The target was a cell wall-associated hydrolase from Rhodanobacteraceae.

Target sequence: MRKHPARLRFFPVGLLTLVLMPAAAAQGSTVDWASGPSLEALLGIEPPAVLQASLVAVPAETASAGLTADEKPGHLLIALAKQLRDIRYRRGGSNPKTGFDCSGFVRYVFQHALGVSLPAGSAAQFRVGDTIDRRDMQPGDLVFFRIAGKRISHVGIYVAEGRFIHAPSAGKVVRVDSLEQTYWARRFAGARRPEAIART

Starting nanobody, numbered sequentially along the chain: DVQLVESGGGLVQPGGSLRLSCVASGFDFDEYWMGWVRQAPGKGLEWVSEILDENNIFYADSVKGRFAISRDNAKNTLYLQMNRLKPEDTAVYYCARGEDIEGGDFYAGQGTQVTVSS

Predicted starting complex, target first:
């Protein structure tokens, strides 16, 4: 069953506040909560053991040791990527202990599942490998988006059936989303197949 | 300091037309999705239309075929041509720029009132 995300539009009180706020205050709001001290640090609360265990329990050696030579590279990438779900987004982030941004998540997964180094940044990653038609995508292909404007500014890893896994944005966690959702469909900019997952 | 200034609203009879304008400043206008959202009396915000460029133009079903969004990047101006207006088009219309205009994550101006009444 396909869902339309119309329910995400309910900010009537918040939108009235945004209309009245100067642009400078809005810019400050988007930066301060993401980069300020964590709530745990302010309240003297230890990080939850589950989160700490998740960050420590996903070493590069575990991912390599659990995979066989018979598995396709794309499926190896997806297996590791799914283990990293619920890790928080962090701008500039590139490891599970501190969190990921979109391109840092992709880079980490390729490095730790396949030993492959991708360039930093989604724009540079958009130039890697072969251009792939949307109908020909396979697990492990990179999917790219233009979020706010014309520049490539977001990347994820294709899973199957129009779904992809990524680190979406501040305040969110690594998760699976769908190219069938209007938001992602409109922003989709293309797919690339890195040489490491090509059928050669 | 992102600024969006809407104009062109007014009172019009059913079947009439209006053209809304939005002058933008404080950012590289050509690089961004721009759109229109509206709020009818006592209702929540309704997404109306979005444009990135000539190949990426989208409308809500309620306005397709009657409204036309356009932009003039040399003048940093967004337009909404509204034709065959109906009473249910009565709303405050806001010019928007953001990461998710349809989903409610956007900057907007003060709005311009459109009233369609006989």
């Amino acid at each position: 069953m396909r869902k339309h995300p119309a329910r995400l539009r309910f900010f009537p009180v918040g939108l009235l506040t945004l209309v009245l706020m100067p642009a400078a205050a809005a810019q400050g709001s988007t930066v301060d909560w993401a980069s300020g001290p964590s709530l745990e640090a302010l309240l003297g609360i230890e990080p939850p053991a589950v989160l700490q265990a998740s960050l420590v329990a996903v070493p590069a050696e575990t991912a390599s040791a659990g995979l066989t030579a018979d598995e396709k590279p794309g499926h190896l990438l997806i297996a590791l990527a799914k283990q990293l779900r619920d890790i928080r987004y962090r701008r500039g982030g590139s490891n599970p202990k501190t969190g990921f941004d979109c391109s840092g998540f992709v880079r980490y997964v390729f490095q730790h599942a396949l030993g492959v180094s991708l360039p930093a940044g989604s724009a540079a990653q958009f130039r890697v490998g072969d251009t792939i038609d949307r109908r020909d995508m396979q697990p492990g292909d990179l999917v790219f988006f233009r979020i706010a404007g014309k520049r490539i500014s977001h990347v994820g890893i294709y899973v199957a059936e129009g779904r992809f896994i990524h680190a979406p944005s501040a305040g969110k966690v690594v998760r699976v989303d769908s190219l069938e959702q209007t938001y992602w469909a409109r922003r989709f900019a293309g797919a690339r197949r890195p040489e490491a997952i090509a059928r050669t | 300091d992102v600024q969006l200034v809407e104009s062109g609203g007014g009172l019009v009879q059913p079947g009439g037309s209006l053209r809304l304008s939005c002058v933008a400043s404080g950012f590289d206008f050509d690089e961004y999705w721009m759109g229109w959202v509206r709020q009818a009396p006592g209702k929540g915000l309704e997404w109306v239309s979005e444009i990135l460029d000539e190949n990426n133009i989208f409308y809500a079903d309620s306005v397709k075929g009657r409204f036309a969004i356009s932009r003039d990047n040399a003048k940093n101006t967004l337009y909404l041509q509204m034709n065959r207006l109906k009473p249910e088009d009565t709303a405050v219309y806001y010019c928007a720029r953001g990461e998710d205009i349809e989903g409610g994550d956007f900057y907007a101006g003060q709005g311009t009132q459109v009233t369609v009444s006989s």

All structures and binding effects here were calculated, and confirming them would take experiments.

## Trial 1: Position 103

Gly103Asp in the nanobody was predicted to be deleterious. The glycine had made no lasting contact with the target, yet with aspartate the binder could not be placed reliably. The contacts did not explain why, and the starting design remained the parent.

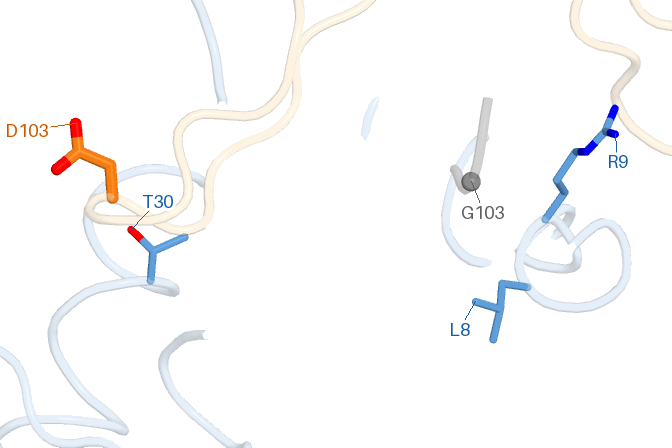
Gly103Asp on the parent's pose, with the old residue in gray, the new side chain in orange and target Leu8, Arg9 and Thr30 in blue. Only one of the repeated predictions is pictured each time, with dashes for its possible hydrogen bonds; the text counts only contacts that most of the models share.

## Trial 2: Positions 50, 104 and 107

Together, Glu50Leu, Gly104Val and Tyr107Thr were strongly disfavored by the calculation. Binder Glu50 had formed a salt bridge with target Arg186, while the other two positions had no consistent partner. No convincing complex emerged. Losing the charge pair was a plausible cause, but the mutations were not separated.

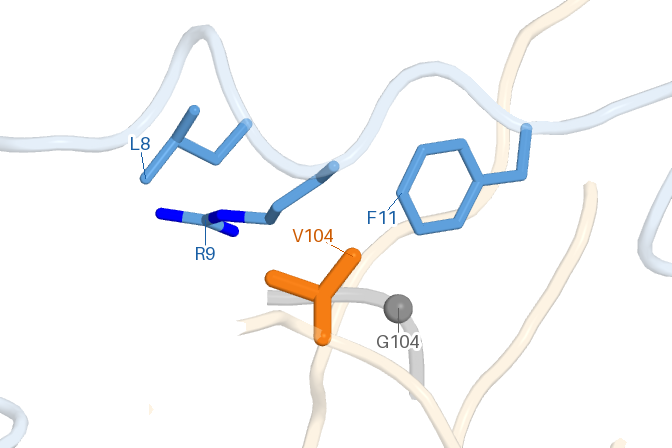
Gly104Val on the parent's pose, with target Leu8, Arg9 and Phe11.

## Trial 3: Position 32

The Tyr32Asn variant was predicted to bind much more weakly. The tyrosine had rested against target Ala148, and without it the binding mode became uncertain. A small polar amide was probably a poor substitute for a ring beside alanine.

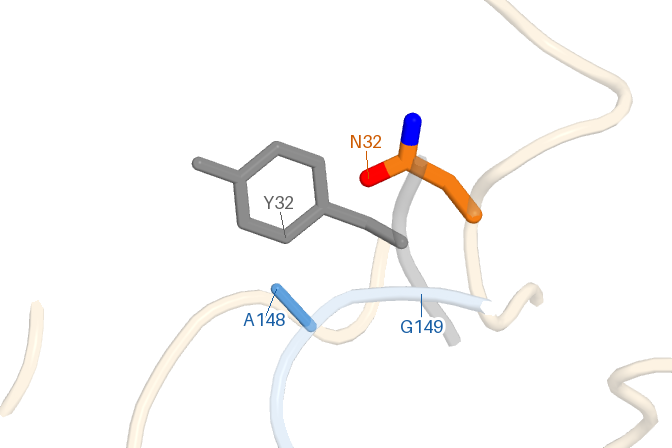
Tyr32Asn, with target Ala148 and Gly149.

## Trial 4: Positions 100, 102 and 105

The combination of Asp100Glu, Glu102Phe and Asp105Tyr was predicted to be beneficial and became the parent.

Binder Asp100 had lain against target Tyr183. In a shifted pose, the longer glutamate met target Ala148 and hydrogen-bonded to Ser153. Position 102 gave up a salt bridge with target Arg186, and the phenylalanine settled against target Pro168, Arg175, Tyr183 and Trp184, its backbone bonding to Ser169. That ring-rich surface plausibly suited an aromatic side chain. Binder Tyr105 hydrogen-bonded to target Arg187, where the aspartate had lacked a stable partner.

Elsewhere, binder Trp33 gained contact with target Arg187, and a backbone hydrogen bond to target Tyr183 passed from binder Glu99 to Gly103. With so much moving, we could credit no single mutation.

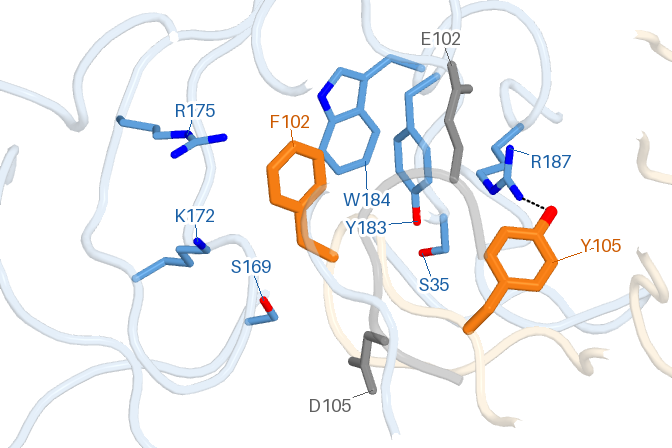
Glu102Phe and Asp105Tyr in the new pose, with target Ser169, Arg175, Tyr183, Trp184 and Arg187.

## Trial 5: Position 98

By the score, Gly98Ile was far inferior to the new parent. The glycine had only grazed target Ala148, and the variant had no dependable placement. A branched side chain may have crowded the site or restricted a backbone shape that glycine allowed.

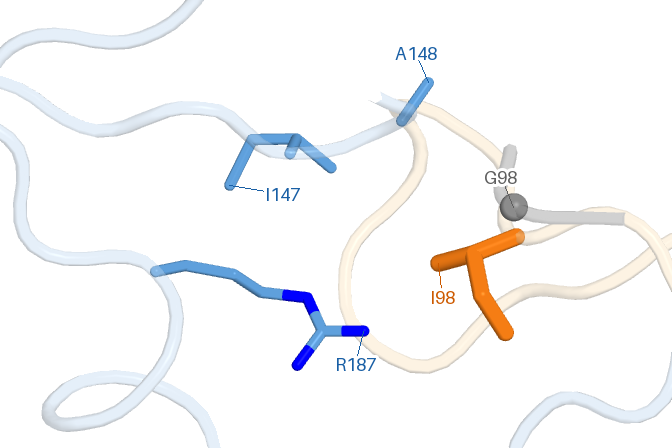
Gly98Ile on the parent's pose, with target Ile147, Ala148 and Arg187.

## Trial 6: Positions 58, 100 and 102

Phe58Gln, Glu100Ile and Phe102Tyr were jointly predicted to be highly deleterious. Each altered a contact residue: binder Phe58 had leaned on target Arg186, binder Glu100 had bonded to target Ser153, and binder Phe102 had occupied the patch around target Trp184. The new complex was too uncertain to show which change mattered.

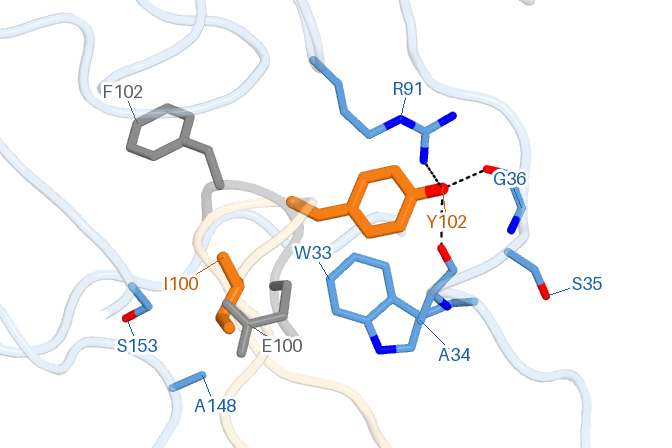
Phe102Tyr and Glu100Ile, with target Trp33, Arg91, Ala148 and Ser153.

## Trial 7: Positions 31, 104 and 106

Glu31Gln, Gly104Met and Phe106Met were predicted to be neutral as a set, so the parent stayed. Although the pose moved, position 31 kept its hydrogen bond to target Lys150, a link between backbones that needed no particular side chain. Binder Met104 reached target Thr30, replacing a glancing contact with Val31, while position 106 lost its faint touch on target Ala26.

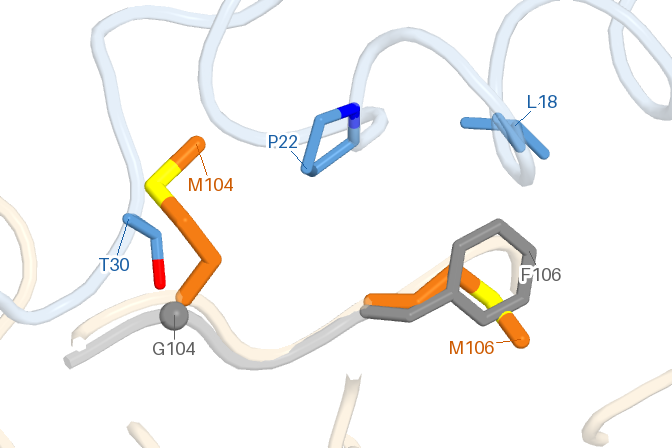
Gly104Met and Phe106Met in the new pose, with target Leu18, Pro22 and Thr30.

## Trial 8: Positions 98, 100 and 103

With Gly98Ser, Glu100Thr and Gly103His, the nanobody was predicted to bind far more weakly. In the parent, these positions had respectively brushed target Ala148, bonded to Ser153 and made a backbone bond to Tyr183. The variant found no credible pose. Replacing two glycines and shortening the side chain between them may have distorted the loop.

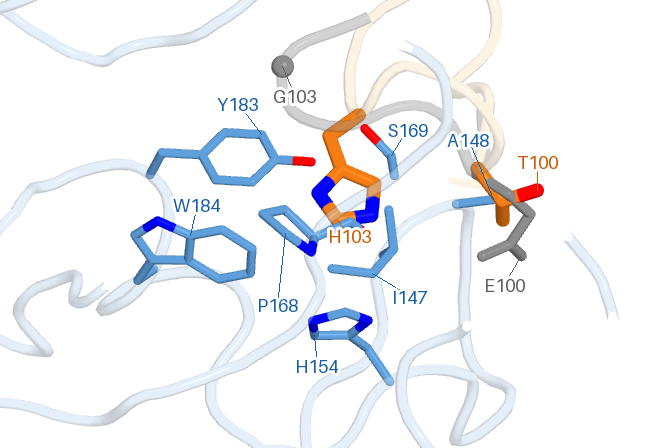
Gly103His and Glu100Thr on the parent's pose, with target Ala148, Pro168, Tyr183 and Trp184.

## Trial 9: Position 33

The binder mutation Trp33His was heavily disfavored by the calculation. In an altered pose, histidine preserved the backbone bond to target Ala148 and the packing against Ala148 and Gly149, and even added a hydrogen bond to the backbone of Arg146. What did it lose? Contact with target Arg187, perhaps because the smaller ring could not reach.

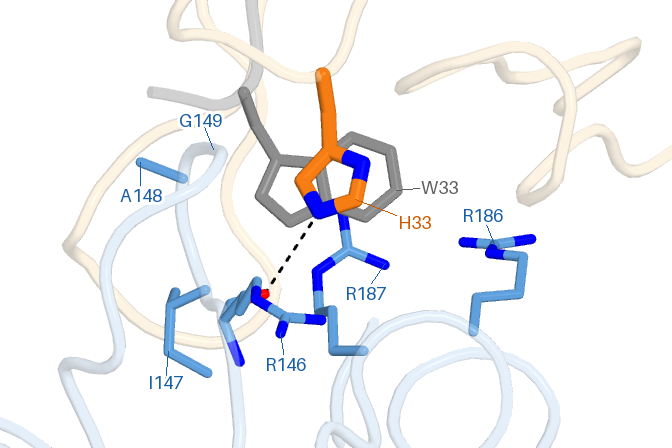
Trp33His, with target Arg146, Ala148, Gly149 and Arg187.

## Trial 10: Position 33

Trp33Arg, at the same site, was predicted to bind more tightly and became the parent. Like tryptophan, arginine bonded through its backbone to target Ala148 and lay against Arg187. It also hydrogen-bonded to the backbones of target Arg146 and Ile147. Its reach and multiple donors apparently outweighed having two positive charges close together.

The pose shifted as well. Binder Ile101 gained a backbone bond with target Ala170, and binder Phe102 left target Tyr183 and Trp184 for Ala170. Binder Glu50 now paired with target Arg187 instead of Arg186.

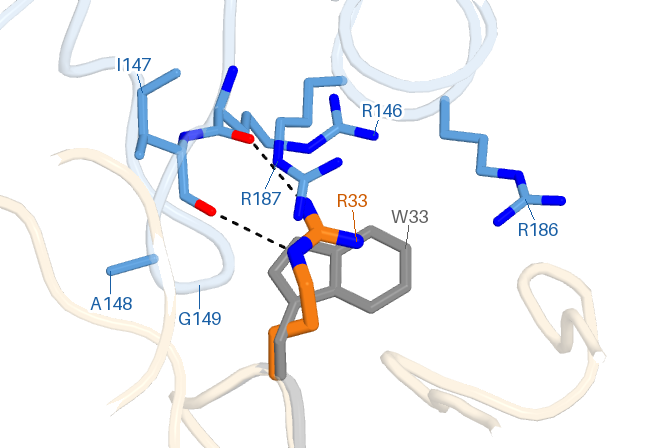
Trp33Arg in the new pose, with target Arg146, Ile147, Ala148 and Arg187.

## Trial 11: Positions 99, 103 and 105

Glu99Leu, Gly103Leu and Tyr105Leu gave a design far inferior by the score. In this parent, binder Glu99 had touched target Phe10, binder Gly103 had bonded to target Tyr183, and binder Tyr105 had both packed and paired backbones with target Phe11. Leucines might have seemed suited to such aromatic neighbors, but no trustworthy complex resulted, and the cause stayed unresolved.

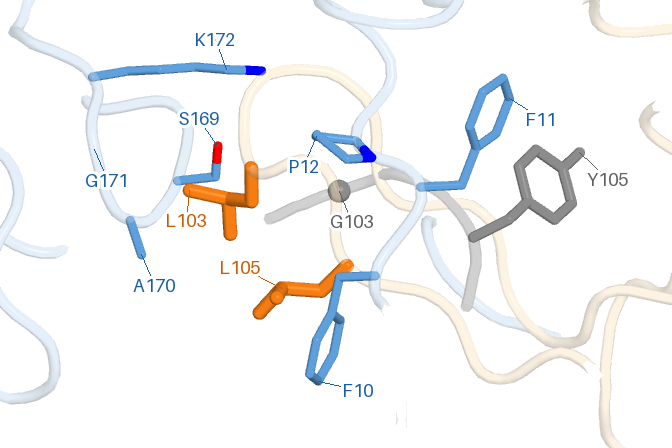
Tyr105Leu and Gly103Leu on the parent's pose, with target Phe10, Phe11, Ser169 and Ala170.

## Trial 12: Position 100

Glu100Tyr was predicted to be severely deleterious. Glutamate had fitted against target Ala148 while bonding to Ser153, whereas tyrosine left the binder without a well-defined position. The rigid ring was possibly too bulky to reproduce that arrangement.

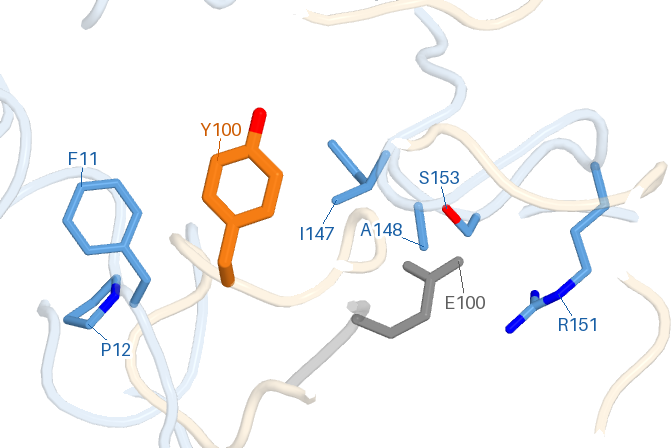
Glu100Tyr on the parent's pose, with target Ala148, Arg151 and Ser153.

## Trial 13: Position 33

For Arg33Ile, the prediction was much weaker binding. Isoleucine retained the backbone bond to target Ala148 and sat against Ala148 and Gly149, but lost the bonds to Arg146 and Ile147 and the contact with Arg187. As the pose changed, the binder also released target Ala170.

Binder Glu50 recovered its salt bridge to target Arg186, and binder Val37 met target Phe10, evidently without compensating. As with histidine, the result suggested that reaching target Arg187 mattered.

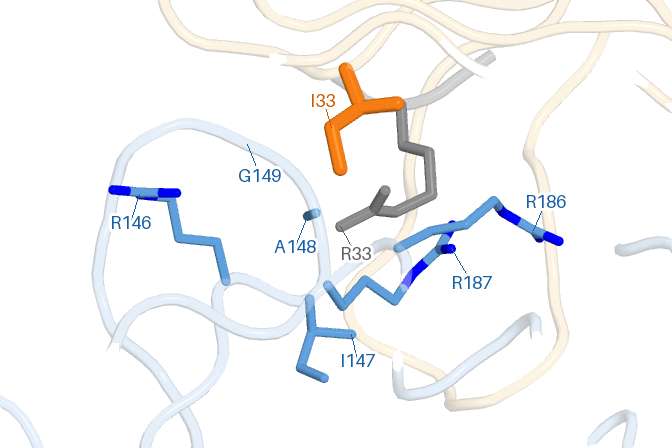
Arg33Ile, with target Arg146, Ile147, Ala148 and Arg187.

## Trial 14: Position 100

Glu100Asp was disfavored by the calculation. Locally, aspartate looked attractive: it kept glutamate's contacts with target Ala148 and Ser153, adding a bond to the Ala148 backbone and a salt bridge to Arg151. But the pose moved. Binder Ile101 and Phe102 lost their hold on target Ser169 and Ala170, and the phenylalanine returned to target Tyr183 and Trp184. The shorter side chain may have gained its contacts at its neighbors' expense.

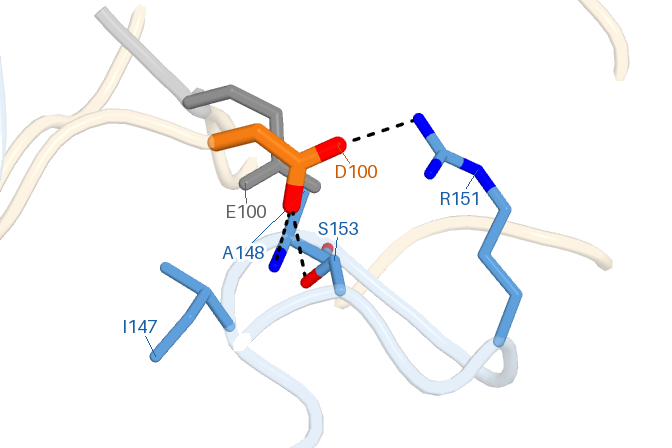
Glu100Asp in the new pose, with target Ala148, Arg151 and Ser153.

## Trial 15: Position 100

Glu100His was greatly inferior by the score. Histidine still touched target Ala148 but lacked glutamate's bond to Ser153. The backbone bonds to target Ser169 and Ala170 again disappeared, and binder Tyr32 left target Ala148. Renewed contacts with target Tyr183, Trp184 and Arg186 in the shifted pose seemingly did not cover those losses.

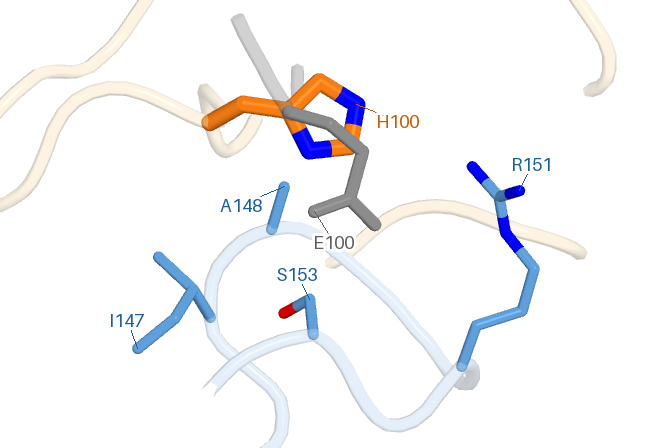
Glu100His, with target Ile147, Ala148, Arg151 and Ser153.

## The resulting design

The best design came from trial 10 and carried Trp33Arg, Asp100Glu, Glu102Phe and Asp105Tyr. It was far superior to the start by the score, although its predicted interface was only moderately confident.

Final sequence: DVQLVESGGGLVQPGGSLRLSCVASGFDFDEYRMGWVRQAPGKGLEWVSEILDENNIFYADSVKGRFAISRDNAKNTLYLQMNRLKPEDTAVYYCARGEEIFGGYFYAGQGTQVTVSS

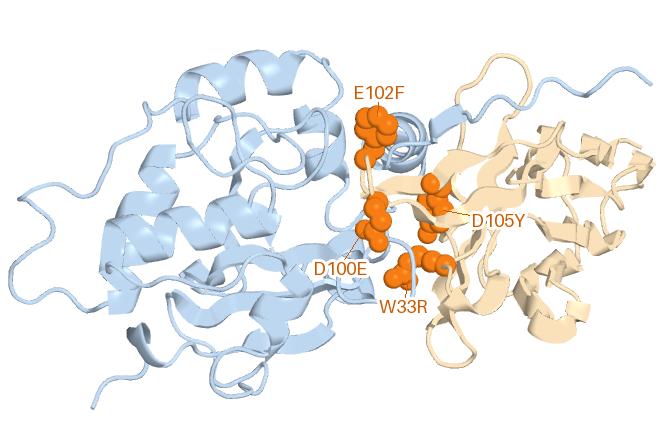
The final complex, with the target pale blue, the binder pale orange and the mutated side chains as orange spheres.

So what did this target want? The predictions favored a binder that gripped the target's Arg146 to Lys150 stretch, largely through backbone hydrogen bonds, using binder positions 30 to 33. They preferred tyrosine over asparagine at 32, and at 33 an arginine, able to donate hydrogen bonds while reaching target Arg187. At 100 they favored glutamate, which bonded to target Ser153 while letting its neighbors engage Ser169 and Ala170.

The favored design also set binder Phe102, Tyr105, Phe106 and Tyr107 along target Leu8 to Phe11, with binder Glu50 and Phe58 at target Arg187 and Arg186. Those aromatic and acidic choices were never tested singly.

The predictions argued against histidine or isoleucine at binder position 33, a ring or shorter acid at 100, and the tested replacements for Gly98 and Gly103. Extra local bonds were not enough when neighboring contacts were lost.